The target was a bacterial TatD family deoxyribonuclease.

Target sequence: MTDTHAHLDRLEAPDEALERARDLRAVLTLGTDTASSEAALGFAETWPNVYAGVGLHPTEAEAFSQEVAERLRALAAHPRVRASGETGLDYYWEAATPAAQFRVLEFQLELALAHDLVMVFHVRSKDGSDAAERDLEAWLRQHRPPRFVLHAFGGDLQLAETGLELGGYVSFAGNLTYKKNAHLREAAAALPADRLLVETDSPYLPPVPKRGKRNEPAFVRYTLEALALAHGVGFEAMERTTDANAERLFRW

Starting binder sequence: MEDKEFKSGEFFAEIDEGEDDDEYYVYLQYKENVYSFIVKSKDVDDLAEHVEKYANGDLSDEEMLEYFEDNFDLDEVDFKILKKILYRR

In silico complex, binder last:
């Protein structure tokens, strides 16, 4: 099993959580600013199955500066860094202007190209809107990053179709398991198995039956169970498929 | 009760139906800080009212924390996380 997106620096007891996750093939932990990117690399240096992503999250994009860029470039050179992210567009929180978010996107592409990293995209629109998804879709067609994933996929099939056409991957988080999210399970069933990943987004989005707890990497099994069921395959077959997909994408 | 969301600035709350008809999942967030728990159907309307008042600014951080202390069994970890959410730190 592979957890392709976590925030280990936000867990209350990350070392205990990683001990419970010792049988996972890999855990990717993402930075969202310079401090959390440094912390992500610290976990990757300590735990043999942990890898890091370095980035400035779209909600933090107004903090972008030459100092931030220089620090993230330095971190991105480390061999345990496999992702340029978490990056993308967030129009839900309105924490940063679209212009600031696009400047950071271009910088994160620079890191990805310089160090052969996977871009890890966050995308979120306001309720009843798809504006962030349409803007990311246009950006992907224009810039064509060679390796990327749509993290915690929200169900916009037009974005997924464009992503797959351009060689991207789609990752499902614990909200795949939620009673109200039949549309995510339908999307998962419609997408090709060789482009699917699973993640926790720890400590967020705990899957059923762990709702009511803070999420952790070991809980990725429950999201994987839901993905296997949506595809009509056995757990072990989906585990092998998603592990192979993650190994191919992240080269670990 | 139907599934509900409450949002005010960077504060977010969600109440979803549980797997059992007698239970609801509750999710509170402020930035990176999250607190999740289960509430019984007999208590969910009162909780939803307090969350709505808090999100609208009609309850103080202290009043909302007192509501949690009076109605839920908090440990030190729960209290620390909930305080970060309510006091927005």
């Amino acid at each position: 099993m592979t957890d392709t997106h976590a925030h280990l620096d936000r867990l209350e007891a990350p070392d205990e959580a990683l001990e419970r996750a010792r049988d996972l093939r890999a855990v990717l932990t993402l930075g969202t600013d310079t401090a959390s990117s440094e912390a992500a690399l610290g976990f990757a240096e300590t735990w043999p199955n942990v890898y890091a992503g370095v980035g400035l999250h779209p909600t933090e994009a107004e903090a972008f500066s030459q100092e931030v860029a220089e620090r993230l470039r330095a971190l991105a050179a480390h061999p345990r860094v496999r992702a340029s992210g978490e990056t993308g567009l967030d129009y839900y929180w309105e924490a940063a202007t679209p212009a600031a978010q696009f400047r950071v996107l271009e910088f994160q592409l620079e890191l990805a190209l310089a160090h052969d990293l996977v871009m890890v995209f966050h995308v979120r629109s306001k309720d009843g809107s798809d504006a962030a998804e349409r803007d990311l879709e246009a950006w992907l067609r224009q810039h064509r990053p060679p390796r990327f994933v749509l993290h915690a996929f929200g169900g916009d099939l037009q974005l997924a179709e464009t992503g797959l056409e351009l060689g991207g991957y789609v990752s499902f988080a614990g909200n795949l398991t939620y009673k109200k999210n039949a549309h995510l399970r339908e999307a998962a069933a419609a997408l090709p198995a060789d482009r699917l990943l699973v993640e926790t987004d720890s400590p967020y989005l705990p899957p059923v039956p762990k709702r009511g707890k803070r999420n952790e990497p070991a809980f990725v099994r429950y999201t994987l169970e839901a993905l296997a069921l949506a595809h009509g395959v056995g757990f072990e077959a989906m585990e092998r498929t998603t592990d192979a997909n993650a190994e191919r994408l992240f080269r670990w | 009760m139907e599934d509900k969301e409450f949002k005010s600035g960077e504060f977010f709350a969600e109440i979803d139906e549980g797997e059992d008809d007698d239970e609801y999942y509750v999710y509170l967030q402020y930035k990176e800080n999250v607190y999740s728990f289960i509430v019984k159907s007999k208590d969910v309307d009162d909780l939803a009212e307090h969350v709505e008042k808090y999100a609208n600014g009609d309850l103080s951080d202290e009043e909302m924390l007192e509501y949690f202390e009076d109605n839920f069994d908090l440990d030190e970890v729960d209290f620390k996380i909930l305080k970060k959410i309510l006091y927005r730190r």

Every structure and every change in binding described here was predicted computationally, and none was confirmed by measurement.

## Candidate 1: E19V

In a word, the prediction for E19V was "worse". The binder's Glu19, in a loop, had packed against the target's Val208. Valine might seem a natural partner there, but the candidate could not be placed confidently on the target, leaving the cause unclear. The starting design remained the template.

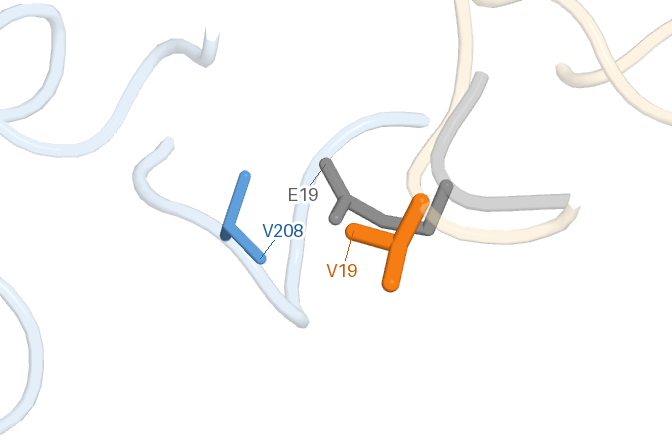
E19V is shown near the target's Val208, with the old side chain gray, the new one orange and target residues blue. Each close-up shows one of several predicted models, with close polar atoms joined by dashes; the discussion ignores those that don't recur across predictions.

## Candidate 2: E10M

For E10M, predicted binding was higher. The binder's loop residue Glu10 had only grazed the target's Trp93, whereas methionine packed against it. A flexible, nonpolar side chain probably suited the broad indole ring better than a carboxylate did. This candidate became the template.

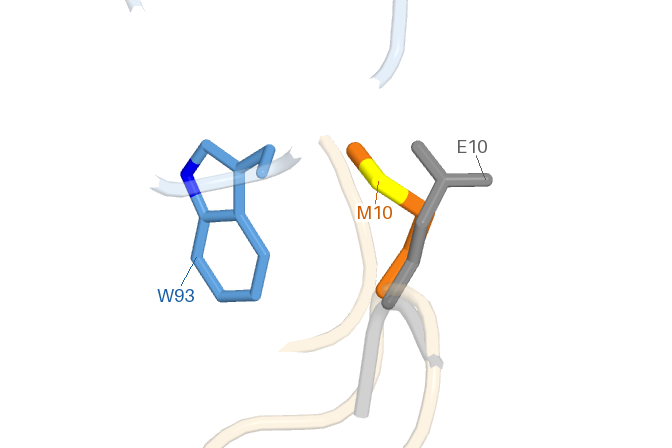
E10M is shown beside the target's Trp93.

## Candidate 3: E32P and F37I

Together, E32P and F37I pushed predicted binding sharply downward. The binder's loop residue Glu32 had lain against the target's Arg10 and made a backbone hydrogen bond to Tyr204. Proline, which constrains the backbone, met the target's Thr59 and Trp93 instead. In strand 4, Ile37 lost phenylalanine's faint touch on the target's Gly212.

The whole binder shifted, gaining some packing but breaking the salt bridge from its Asp16 to the target's Lys180. Neither mutation was kept.

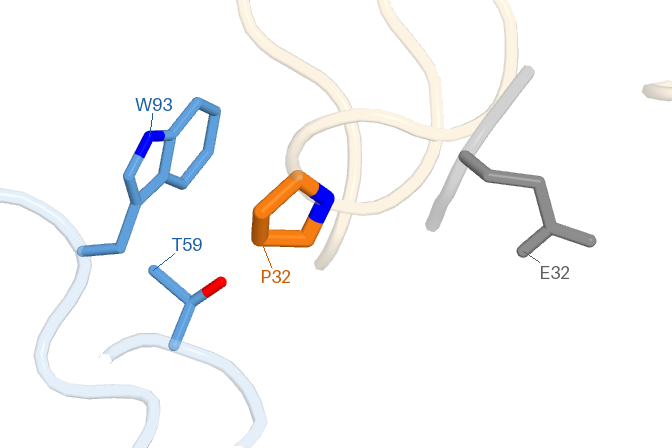
E32P is shown with the target's Thr59 and Trp93, the old binder laid onto the new pose.

## Candidate 4: D16R and K31R

Predicted affinity for the variant with D16R and K31R fell steeply, and no reliable pose emerged. The binder's Asp16, in strand 2, had formed salt bridges with the target's Lys180 and Arg211, while its loop residue Lys31 had no stable contact. Placing a positive charge beside two others was the likelier problem, although the mutations were not separated. The template stood.

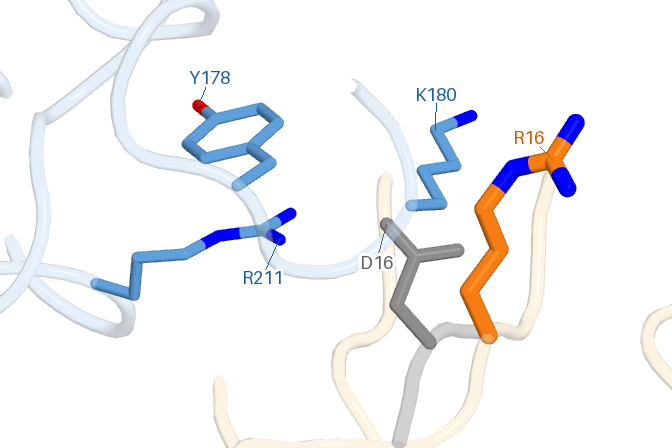
D16R is shown near the target's Tyr178, Lys180 and Arg211.

## Candidate 5: D16A

Summed up in a word, D16A was predicted to be worse. Alanine gave up both salt bridges and only brushed the target's Arg211. This single mutation suggested that the binder's acid was useful in itself, since even a small, neutral replacement cost something. Asp16 stayed.

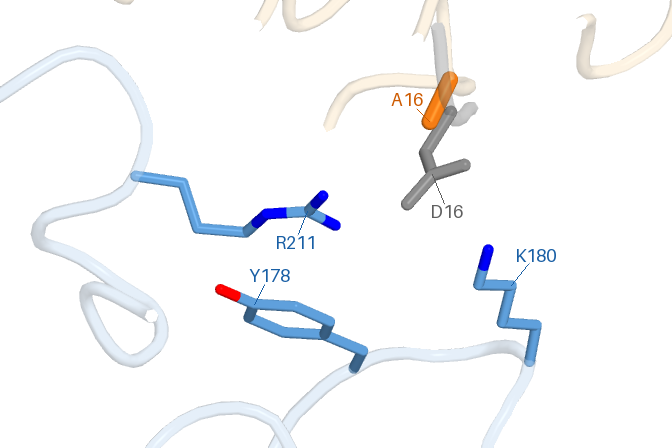
D16A is shown near the target's Tyr178, Lys180 and Arg211.

## Candidate 6: I85V

For I85V, modelled binding held about steady. Neither isoleucine nor valine at this position in the binder's helix 3 made a lasting contact with the target, so removing one carbon probably mattered little. The template was unchanged.

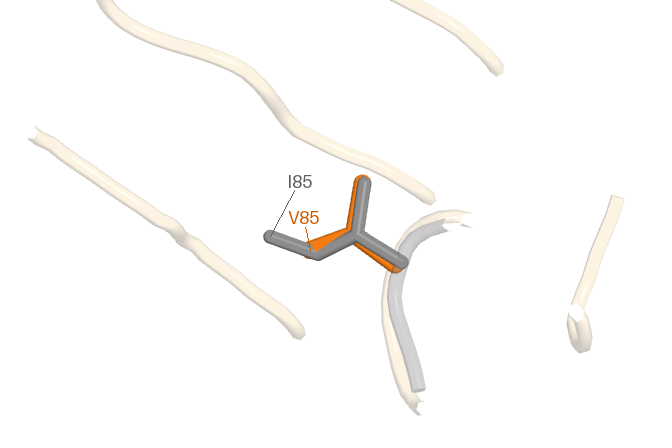
I85V is shown with no target residue close enough to draw.

## Candidate 7: S36Y and V77N

The pair S36Y and V77N moved predicted binding upward. In the binder's strand 4, Ser36 had packed only on the target's Gly212. Tyrosine reached Pro206, Lys213 and Arg214 as well, and hydrogen-bonded to the backbone of Leu205. The binder's Ile38 also settled against Gly212.

In helix 3, Asn77 lost valine's light contacts with the target's Glu12 and Arg214. The tyrosine therefore looked the likelier source of the gain, but both mutations entered the template.

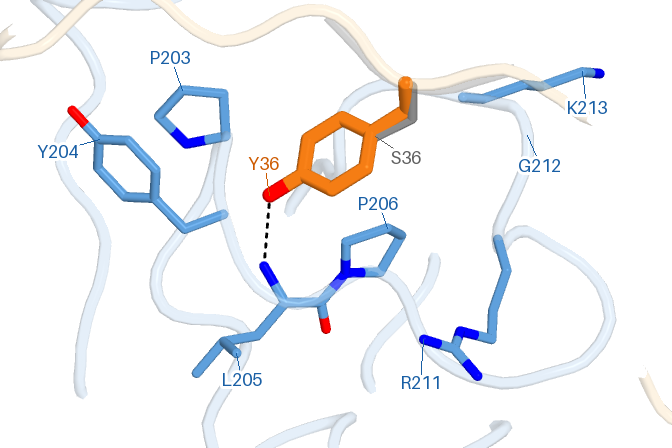
S36Y is shown among target residues including Leu205, Pro206, Gly212 and Lys213.

## Candidate 8: K7R and Y25L

With K7R and Y25L, computed affinity dropped a long way. In the binder's strand 1, Arg7 kept lysine's packing on the target's Trp93 and added a hydrogen bond to Tyr92. In strand 3, Leu25 lay against the target's Arg211, as tyrosine had. These contacts did not explain the loss, and both mutations were discarded.

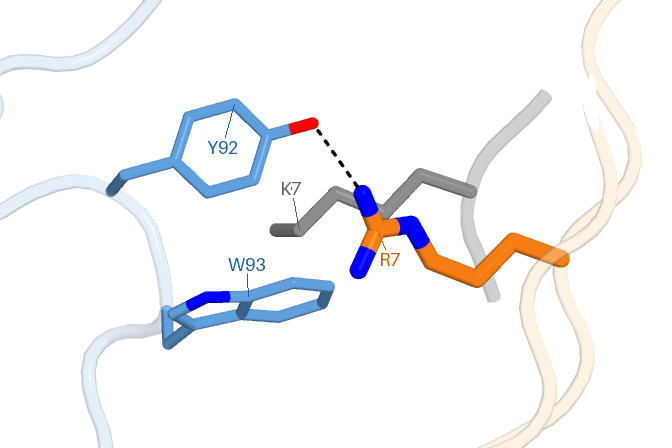
K7R is shown beside the target's Tyr92 and Trp93.

## Candidate 9: E32Y and N77V

For E32Y with N77V, the one-word prediction was "better". The binder's Tyr32 preserved the packing on the target's Arg10 and the backbone hydrogen bond to Tyr204, and added a hydrogen bond to Glu60. Unlike glutamate, tyrosine can donate a hydrogen bond to a carboxylate, which may have helped.

The restored Val77 packed on the target's Glu12, and the binder's Asp78 gained a salt bridge with Arg214. Either mutation could have contributed, and both were carried forward.

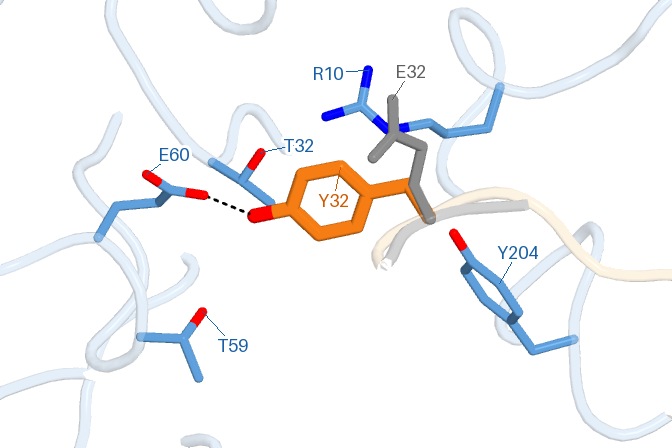
E32Y is shown with target residues including Arg10, Glu60 and Tyr204.

## Candidate 10: K7F and E19D

For K7F with E19D, predicted binding was much lower. In the template, the binder's Lys7 packed on the target's Tyr92 and Trp93 and hydrogen-bonded to the Tyr92 backbone, while Glu19 rested on Val208. Phenylalanine has no side-chain donor, and aspartate has less reach than glutamate. Either might have mattered, but no dependable pose was available to tell. Both were dropped.

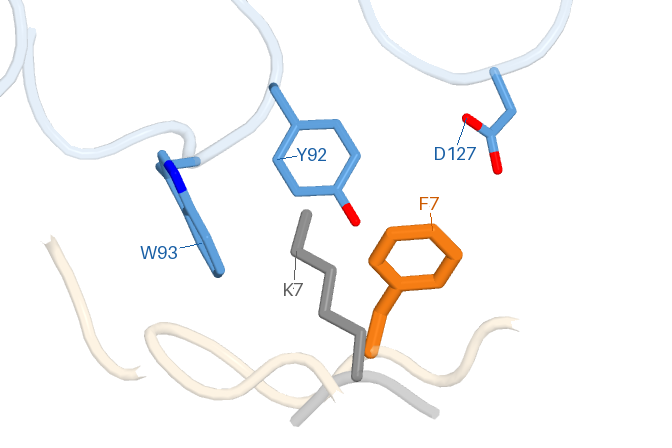
K7F is shown near the target's Tyr92, Trp93 and Asp127.

## Candidate 11: F12Y and Y36W

F12Y and Y36W drove expected binding far downward. The binder's Tyr12, in strand 2, packed on the target's Trp93 as phenylalanine had, but Met10 lost its contact with that ring. The binder's Trp36 still met the target's Pro206, Gly212 and Lys213, yet lost Tyr204, Arg214 and the hydrogen bond to Leu205. The larger ring may have fitted poorly, though its share of the loss was unknown. The template was retained.

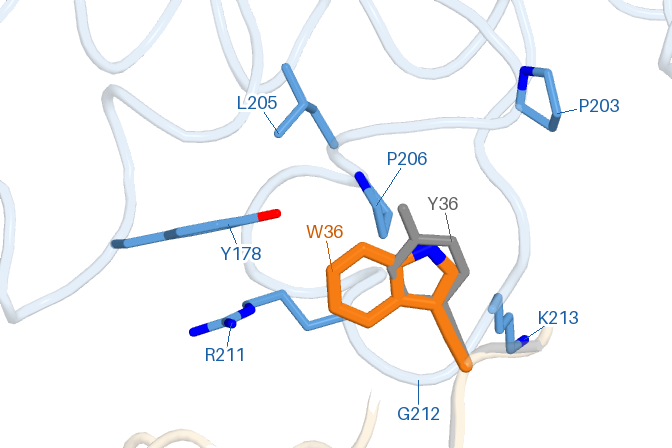
Y36W is shown among target residues including Leu205, Pro206, Gly212 and Lys213.

## Candidate 12: F12L and K80R

Predicted affinity for the variant carrying F12L and K80R went up. The binder's Leu12 still packed on the target's Trp93, so that contact needed no aromatic ring. In helix 3, Arg80 preserved lysine's salt bridge with the target's Glu12. The binder's Glu5 also gained a hydrogen bond to the target's Tyr92. With such similar contacts, neither mutation could be singled out, and the pair became the new template.

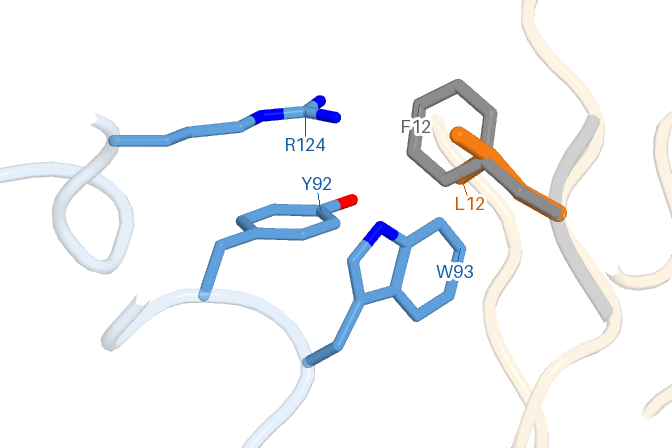
F12L is shown near the target's Tyr92, Trp93 and Arg124.

## Candidate 13: K7M and Y32N

Put briefly, K7M with Y32N was predicted to be much worse, and its placement on the target was uncertain. Methionine lacked the amine of the binder's Lys7, which had hydrogen-bonded to the target's Tyr92 backbone. Asparagine was perhaps too short to span the target's Arg10 and Glu60 as Tyr32 had. Neither explanation was tested alone, and the template stayed as it was.

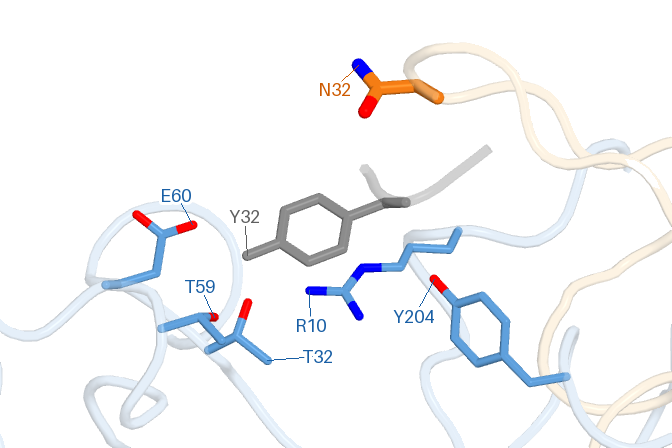
Y32N is shown with target residues including Arg10, Glu60 and Tyr204, the variant laid onto the earlier design's pose.

## Candidate 14: Y36S

For Y36S, computed binding was lower. Serine kept only the contact with the target's Gly212, losing the wider packing and the hydrogen bond to Leu205. The binder's Ile38 also came away from Gly212. This reversal isolated position 36 and supported the inference that tyrosine had driven the gain in candidate 7. Tyr36 was kept.

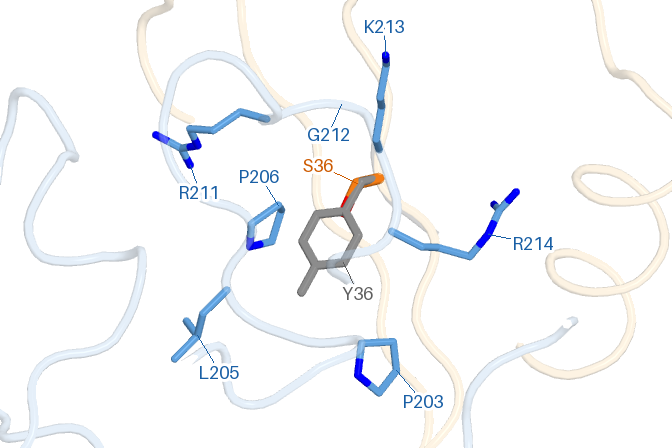
Y36S is shown among target residues including Leu205, Pro206, Gly212 and Arg214.

## Candidate 15: D16G and E17D

D16G and E17D together sent predicted binding downward. Glycine removed the binder's salt bridges to the target's Lys180 and Arg211, echoing D16A. Next door, Asp17 grazed the target's Arg211 where glutamate had grazed Lys179.

New salt bridges joined the binder's Asp3 to the target's Lys180 and its Lys84 to the target's Glu12, but the one from Asp78 to Arg214 disappeared. The gains apparently did not compensate, and neither mutation was adopted.

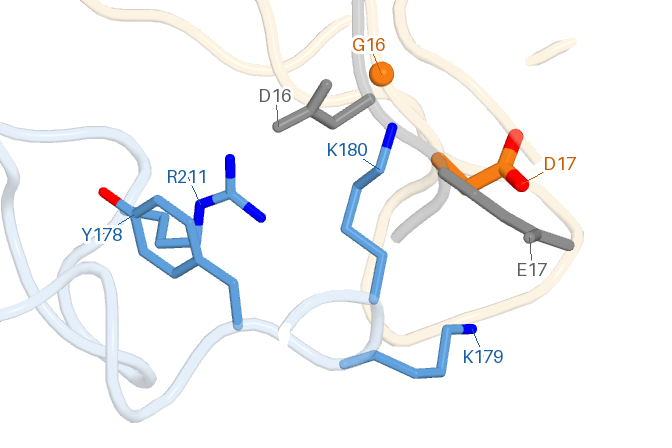
D16G and E17D are shown near the target's Tyr178, Lys179, Lys180 and Arg211.

## Candidate 16: E17K and I81V

Predicted affinity for the variant with E17K and I81V stayed about the same. Reversing the charge at binder position 17 removed only a marginal contact with the target's Lys179. In helix 3, Val81 kept isoleucine's packing on the target's Glu12 but lost Arg214, while the binder's Lys84 gained a salt bridge to Glu12. Small effects may have cancelled, and the template was not replaced.

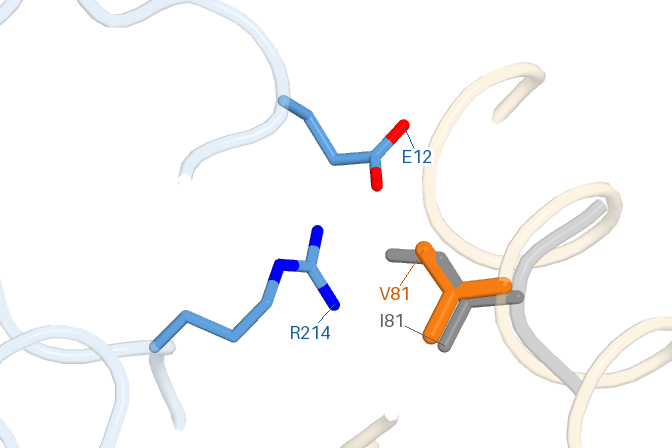
I81V is shown near the target's Glu12 and Arg214.

## What the predictions favored

The best design was candidate 12, which carried E10M, F12L, E32Y, S36Y and K80R. It was predicted to bind far better than the start, with a confidently modelled interface.

Final binder sequence: MEDKEFKSGMFLAEIDEGEDDDEYYVYLQYKYNVYYFIVKSKDVDDLAEHVEKYANGDLSDEEMLEYFEDNFDLDEVDFRILKKILYRR

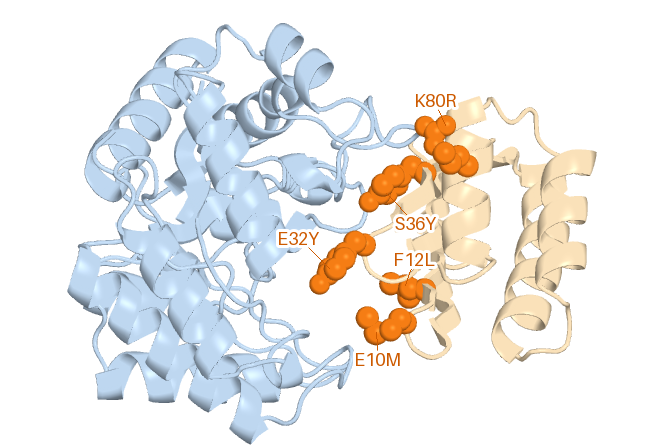
The final complex is shown with the target pale blue, the binder pale orange and the side chains that differ from the start as orange spheres.

The predictions favored a binder that engaged several target loops at once. Single mutations gave the clearest support to three features: tyrosine at binder position 36, packing along the target's Tyr204 to Arg214 stretch and hydrogen-bonding to Leu205; aspartate at 16, facing the target's Lys180 and Arg211; and nonpolar methionine at 10, against the target's Trp93.

Paired mutations gave more tentative support to the binder's Leu12 on Trp93, Lys7 beside Tyr92, and Tyr32 between the target's Arg10 and Glu60. Helix 3 contributed packing from Val77 and Ile81, with Arg80 and Asp78 opposite the complementary charges of the target's Glu12 and Arg214.

The predictions argued against removing the acid at binder position 16, shrinking Tyr36 to serine, or replacing Glu19, for reasons that remained unclear in that last case. Proline or asparagine at 32, tryptophan at 36 and every replacement for Lys7 appeared only in pairs that fared much worse, so these were best avoided, though none was blamed alone.